# Mutating a minibinder against an RlpA family protein

The target was a septal ring lytic transglycosylase RlpA family protein from Chitinophagaceae, possibly a single domain of it.

Target sequence: MLGVSCKPRQHTAPSMPDIGSLGNEVGHAIIIPAILHGLTTASGEKYDSTRYTGAHKSLPFGTKVLVTHTLNGKTVTVKIIDRGLVGSGQVIALSKAAAMKLDTNKIISMPVRVRYQE

Starting binder: MSEEEYREERELLEELIEYLSFLVPYLEERVREWKRSGKPPESSSEGKKIRALIKKVKELLKEKSPHDEELVKKLRRLVGRIEKLLEELYEEEE

The two are predicted to dock like this:
């Protein structure tokens, strides 16, 4: 009785932990300007340009995301605290400090891979 | 003002100019899509954050020395372009 056995035993489910899914997005990261320091974000936390934080369109606030600069291999882990400031082709917005960890020469955007577990 | 303070001010202005220069074509494309599709853009926290950025840039410009007049003039022009685009995309809700 396959219709009753359509419980979540699909092959995709065994390779994934419980309630979360592994995410892997490639695109650009946009930098959140330091001048916005102190602005209340969508999570209710204030943006602190010196901390490793980010904005994402849908990830739960508090999610830790590993960001890799695809040209130089440098990485930073950020906490998602905000929404917005992300347009077409951007997969994440990064605090100024997080962006500087990846590339001190870029002030707007950089190519990245974003990995996370929801 | 010290050399260090002048350099820091110039770097901040250049960073903002580059960022706002990125936003202009982004917002222009949003306007074109709205006019082409007939669907107005969603009111969003993105628009509110861009307005907050513009407000902070304007406050900065009121405080700045004219040492970098060319950069200040360029930044004022970009602010004006973005404000016009925002009004077209997001009617004043306040």
């Amino acid at each position: 009785m396959l219709g009753v056995s359509c419980k979540p035993r699909q092959h995709t489910a065994p390779s994934m932990p419980d309630i979360g899914s592994l995410g892997n997005e490639v695109g650009h990261a946009i930098i959140i300007p330091a001048i916005l320091h102190g602005l209340t974000t969508a999570s209710g936390e204030k943006y602190d340009s010196t901390r490793y934080t980010g904005a994402h369109k849908s990830l739960p606030f508090g999610t830790k995301v590993l960001v890799t600069h695809t040209l130089n291999g440098k990485t930073v882990t950020v906490k998602i605290i905000d929404r917005g400031l992300v347009g077409s082709g951007q997969v994440i917005a990064l605090s100024k400090a997080a962006a500087m960890k990846l590339d001190t020469n870029k002030i707007i955007s950089m190519p990245v891979r974003v990995r996370y577990q929801e | 003002m010290s050399e260090e303070e002048y350099r820091e001010e110039r770097e901040l202005l250049e960073e903002l100019i580059e960022y706002l220069s990125f936003l202009v074509p982004y917002l222009e494309e949003r306007v074109r899509e709205w006019k082409r599709s007939g669907k107005p853009p969603e009111s969003s926290s993105e628009g509110k954050k861009i307005r907050a950025l513009i407000k902070k840039v304007k406050e900065l410009l009121k405080e700045k020395s004219p040492h970098d007049e060319e950069l200040v003039k360029k930044l004022r022009r970009l602010v004006g372009r973005i404000e016009k685009l925002l009004e077209e995309l997001y009617e004043e809700e306040e």

All structures and outcomes here were computed, and none was confirmed by experiment.

## Step 1: E to W at position 15, V to K at position 57

Against the target, this variant was predicted to perform far worse than the starting design, our current lead. E15, on the binder's first helix, had formed a salt bridge with target K96 and rested against I107, while V57, on the second helix, had grazed target I35. Tryptophan cannot replace that charge pair, but the variant had no reliable pose, so neither mutation could be singled out.

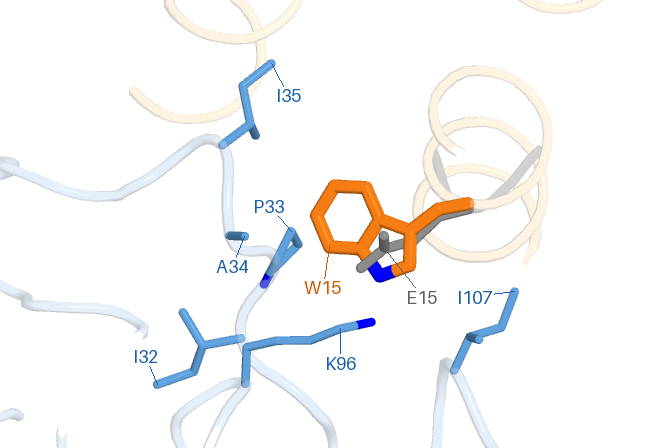
E to W at position 15, overlaid on the earlier pose near target K96 and I107, with the old side chain gray, the new one orange and target residues blue. Throughout, dashed lines are the polar contacts of just the one model drawn; the discussion ignores those that don't recur across predictions.

## Step 2: F to L at position 22, E to D at position 46

The prediction classed this mutant as affinity-reducing. Binder L22 met target I30 and I108, as the phenylalanine had. On the second helix, E46 had brushed target L85 and V86, whereas the shorter D46 brushed only L85. The binder also shifted, and these small contact changes did not clearly explain the loss.

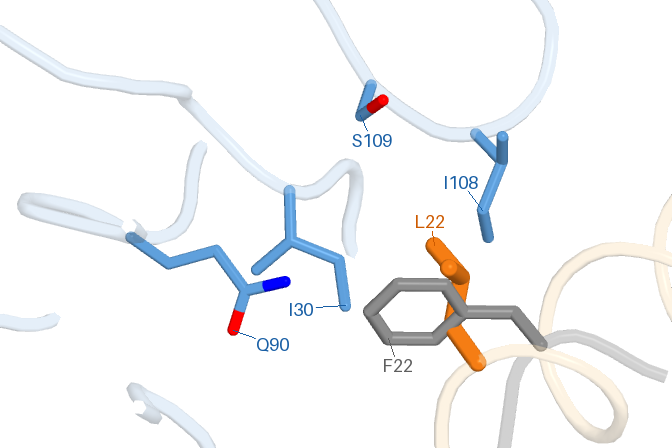
F to L at position 22, beside target I30 and I108.

## Step 3: E to D at position 15, L to Y at position 53

Applied to the current lead, this pair strongly disfavored predicted binding, leaving no dependable pose. Aspartate keeps the charge of binder E15 but may have fallen short of target K96. Alternatively, tyrosine may have been too bulky where binder L53 had nestled against target L36.

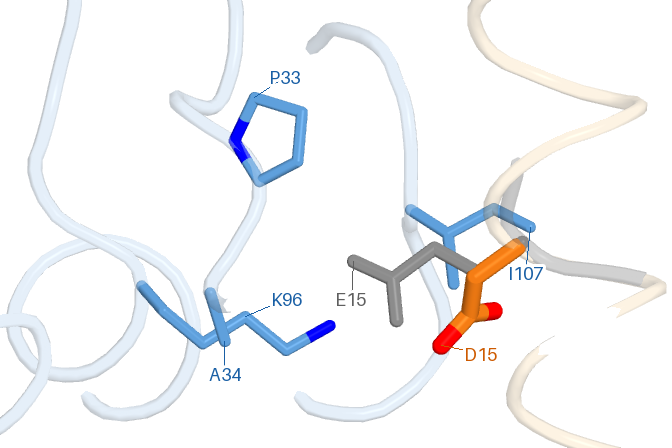
E to D at position 15, overlaid on the earlier pose near target K96 and I107.

## Step 4: E to M at position 18, L to F at position 53

With these mutations, the modelled complex was much weaker. Binder E18 had lain against target I107 and I108, seemingly reasonable neighbors for methionine, yet again no pose was trustworthy. A second aromatic replacement for binder L53 cast suspicion on rings beside target L36, though neither had been tested alone.

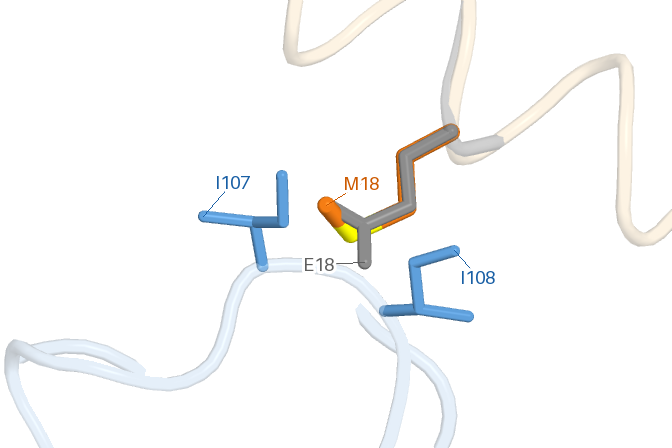
E to M at position 18, overlaid on the earlier pose beside target I107 and I108.

## Step 5: F to H at position 22, Y to N at position 26, K to R at position 49

This variant was predicted to outperform the current lead, and replaced it. Binder H22 kept the contact with target I30 but exchanged I108 for a hydrogen bond to Q90. Position 26 moved from target G87 to V86, and position 49 gave up a salt bridge with target D82 to lie along T41 and A42.

The whole binder resettled: its L12 reached target I35, its E15 and L16 reached P33, and its A52 left L39. The gain may have come from this new seating as much as from any one side chain.

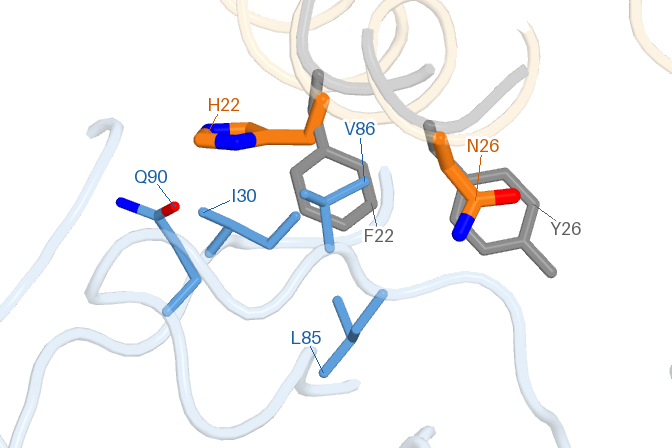
F to H at position 22 and Y to N at position 26, with the old binder overlaid on the new pose near target I30, V86 and Q90.

## Step 6: R to K at position 49, L to F at position 53

This mutant came out as affinity-reducing in the model. Binder K49 recovered the salt bridge to target D82 but lost A42. Binder F53 touched only target L36, where leucine had now been reaching both L36 and L39. Elsewhere, binder N26 gained hydrogen bonds to target Q90 and the L85 backbone, while binder H22 packed less against Q90. The added polar contacts apparently did not repay the lost packing.

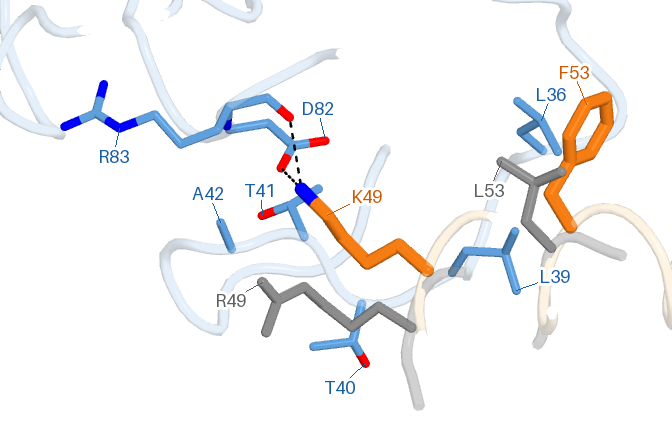
R to K at position 49 and L to F at position 53, near target L36, L39, T41, A42 and D82.

## Step 7: H to G at position 22, P to E at position 25

Together these mutations favored predicted binding, and the variant became the current lead. Binder G22 surrendered the histidine's contacts with target I30 and Q90 and only skimmed the L85 to G87 loop and Q90. Where proline had grazed target V86, binder E25 lay on G87 and hydrogen-bonded to the S88 backbone. Binder E18 took over bonding to target Q90.

Glycine plausibly made room for the loop, and removing a mid-helix proline may have steadied the binder, but the effects were not separable.

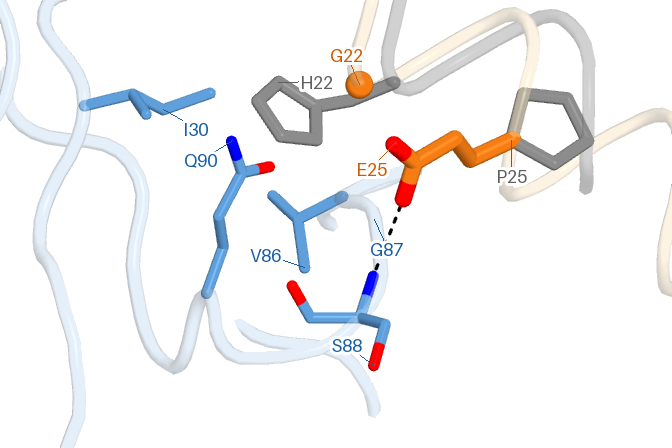
H to G at position 22 and P to E at position 25, facing target G87, S88 and Q90.

## Step 8: L to N at position 16, L to A at position 60

With this pair introduced, the predicted complex was about as tight as before, and the current lead stayed. Binder N16 retained target P33 and added I35, while A60 nearly lost the leucine's contact with I35. Either both sites were tolerant or the changes offset each other.

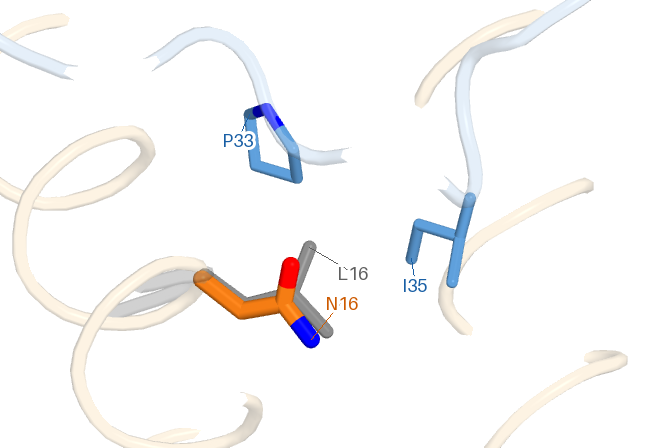
L to N at position 16, beside target P33 and I35.

## Step 9: L to E at position 23, R to W at position 30

This variant was computed to perform far worse than the current lead. Binder L23 had sat against target L85, which E23 scarcely reached, and binder W30 lost the arginine's faint contact there. Binder E18 also came off target I108. Placing a carboxylate beside a hydrophobic leucine was a likely cost.

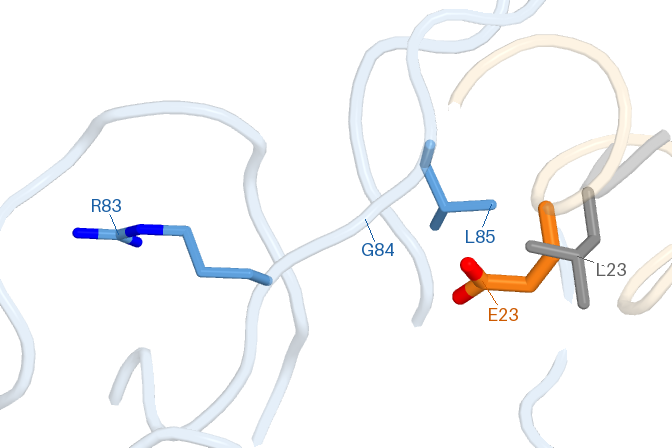
L to E at position 23, near target G84 and L85.

## Step 10: E to A at position 25, E to Y at position 46

The model marked this mutant as affinity-reducing. Binder A25 could neither reach target G87 nor bond to the S88 backbone, and binder Y46 abandoned the glutamate's contact with target L85. Two holds on the same loop had gone, and either could have mattered.

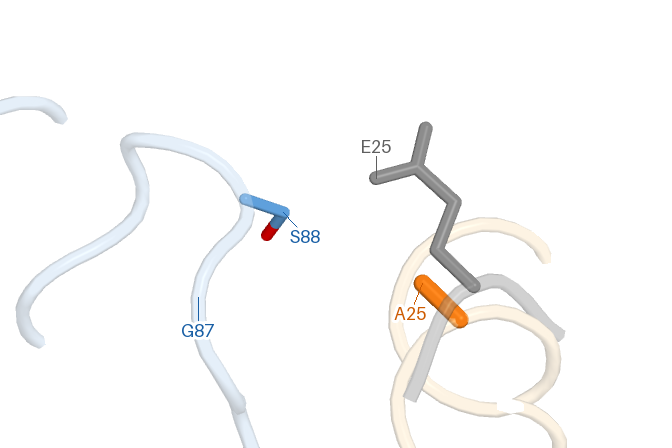
E to A at position 25, opposite target G87 and S88.

## Step 11: E to D at position 11, E to R at position 15, E to A at position 18

These mutations disfavored binding in the prediction. Binder positions 11 and 15 lost their salt bridges to target K106 and K96 respectively, although R15 found target I31 and a hydrogen bond to the I107 backbone. Binder A18 lost the bond to target Q90 and most contact with I108. This lysine-bearing region seemed to prefer long acidic side chains.

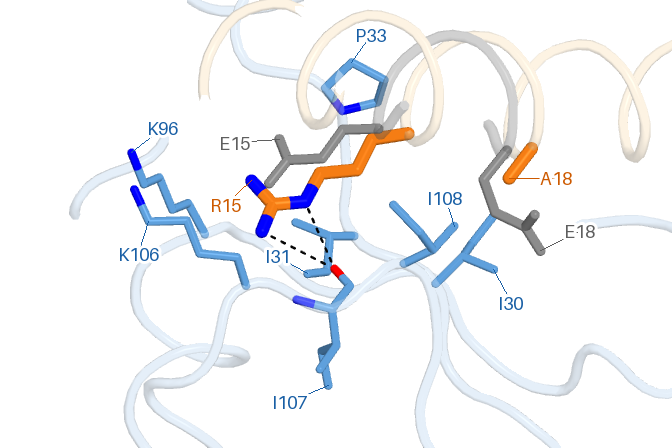
E to R at position 15 and E to A at position 18, near target I31, K96, I107 and I108.

## Step 12: N to Y at position 26, R to F at position 30

With these substitutions, the modelled complex was weaker. Binder N26 had been touching target L85 and hydrogen-bonding to the V86 backbone. The restored tyrosine covered G84 and L85 but lacked that bond, suggesting that a short amide fitted the loop better. Binder F30 lost the arginine's light contact with target L85.

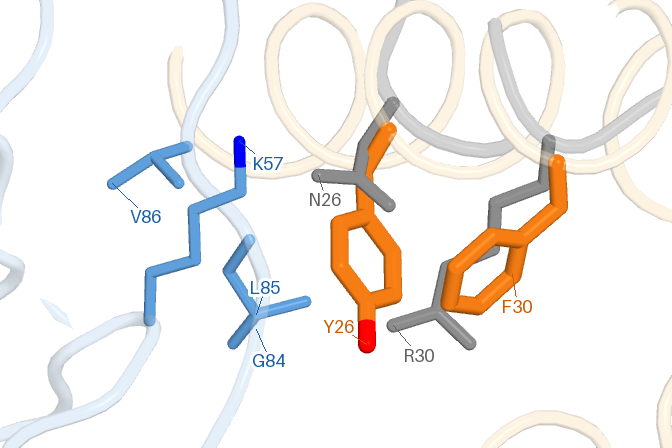
N to Y at position 26 and R to F at position 30, near target G84, L85 and V86.

## Step 13: R to L at position 7, E to I at position 25, K to H at position 56

This variant was expected to bind less well than the current lead. Binder H56 kept target L39 and added L36 and a hydrogen bond to the I35 backbone. However, binder L7 lost a glancing contact with target K106, and binder I25 touched target G87 without bonding to S88. As in step 10, losing that bond accompanied a decline.

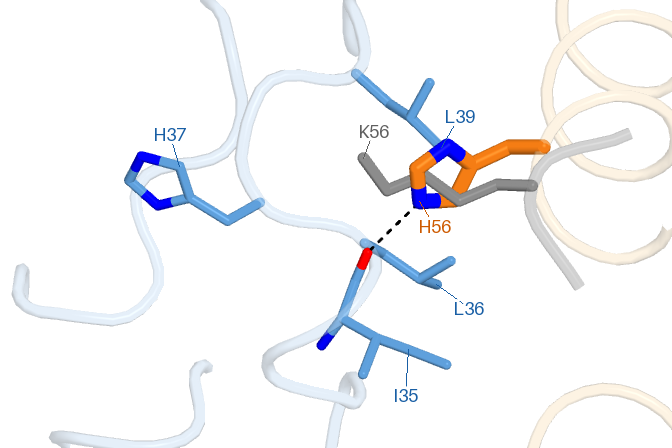
K to H at position 56, beside target I35, L36 and L39.

## Step 14: E to D at position 46, R to W at position 49

The prediction classed this mutant as strongly affinity-reducing. Binder D46 hardly reached target L85, and W49 kept none of the arginine's contacts with target T41 and A42, perhaps because a rigid ring could not follow the flexible chain's path. Binder L16 gained target L36, but binder E18 lost its bond to Q90.

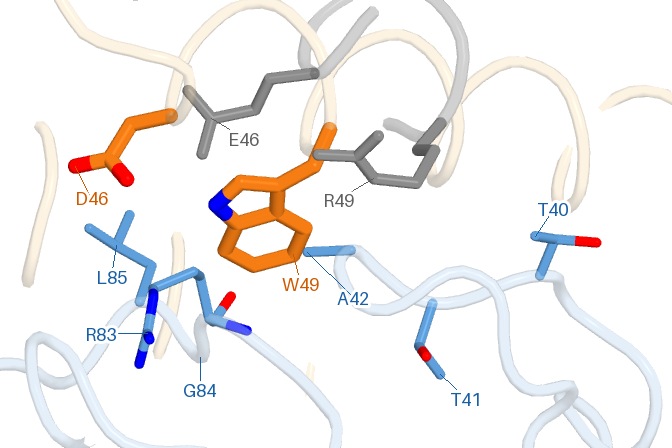
E to D at position 46 and R to W at position 49, near target T41, A42 and L85.

## Step 15: L to Y at position 60, E to G at position 92

Applied to the current lead, these mutations favored predicted binding and were carried forward. Binder Y60 leaned on target I35 as leucine had, possibly offering it a broader surface. Position 92, in the binder's tail, had no stable target contact before or after. The contacts alone did not explain the gain.

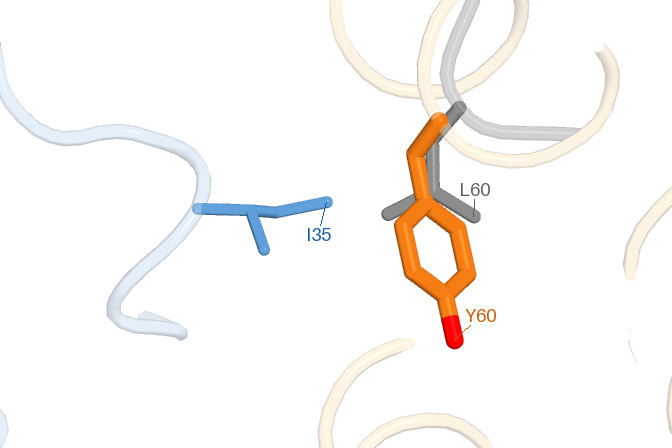
L to Y at position 60, beside target I35.

## Step 16: R to Y at position 30, L to H at position 53, Y to F at position 60

With these mutations, the computed complex was weaker. Binder Y30 brushed target G84 instead of L85, H53 still met target L36 and L39, and F60 still met I35. Binder L23 and N26 came off target L85, while binder Y19 moved there from I30. That rearrangement, or a polar ring between two target leucines, may have been responsible.

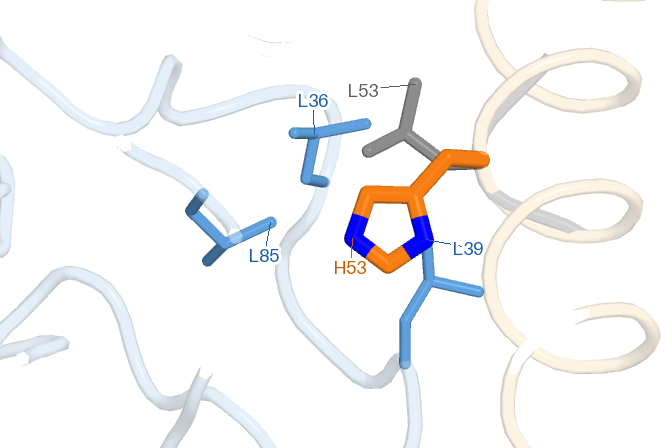
L to H at position 53, near target L36 and L39.

## The final design and what the target wants

The step 15 design was the best overall, with a confidently modelled interface and far better predicted binding than the start. It carried G22, E25, N26, R49, Y60 and G92.

Final binder: MSEEEYREERELLEELIEYLSGLVENLEERVREWKRSGKPPESSSEGKRIRALIKKVKEYLKEKSPHDEELVKKLRRLVGRIEKLLEELYEGEE

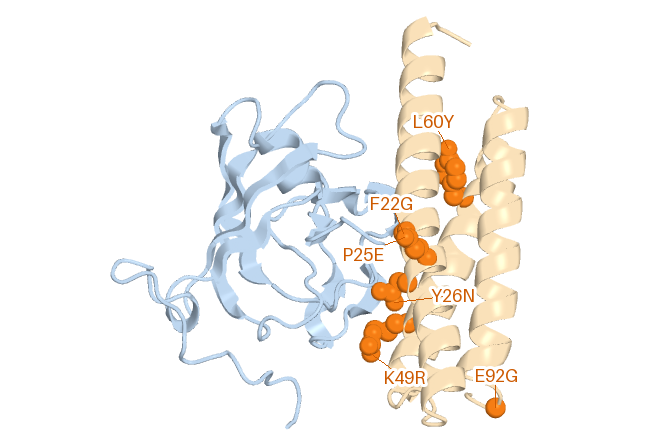
The final complex, with the target pale blue, the binder pale orange and side chains that differ from the start as orange spheres.

Since mutations always came in groups, these preferences are inferences. The predictions favored broad, mostly nonpolar coverage of the target from I30 to L39. Binder Y19 spanned target I30, I32, P33 and L36; binder L12, L16 and Y60 surrounded I35; and binder L53 and K56 covered L36 and L39.

Along the target's L85 to S88 loop, they favored a close fit with hydrogen bonds to the backbone. Binder G22 paired its own backbone with target G87, E25 bonded to S88 and N26 to V86, while binder L23, E46 and I50 enclosed target L85. Long charged side chains suited binder position 15 (glutamate for target K96), position 18 (glutamate for Q90) and position 49 (arginine along T41 and A42).

The predictions argued against shortening or replacing the binder's interface glutamates, putting a charge at position 23, or introducing rings at positions 30, 49 and 53.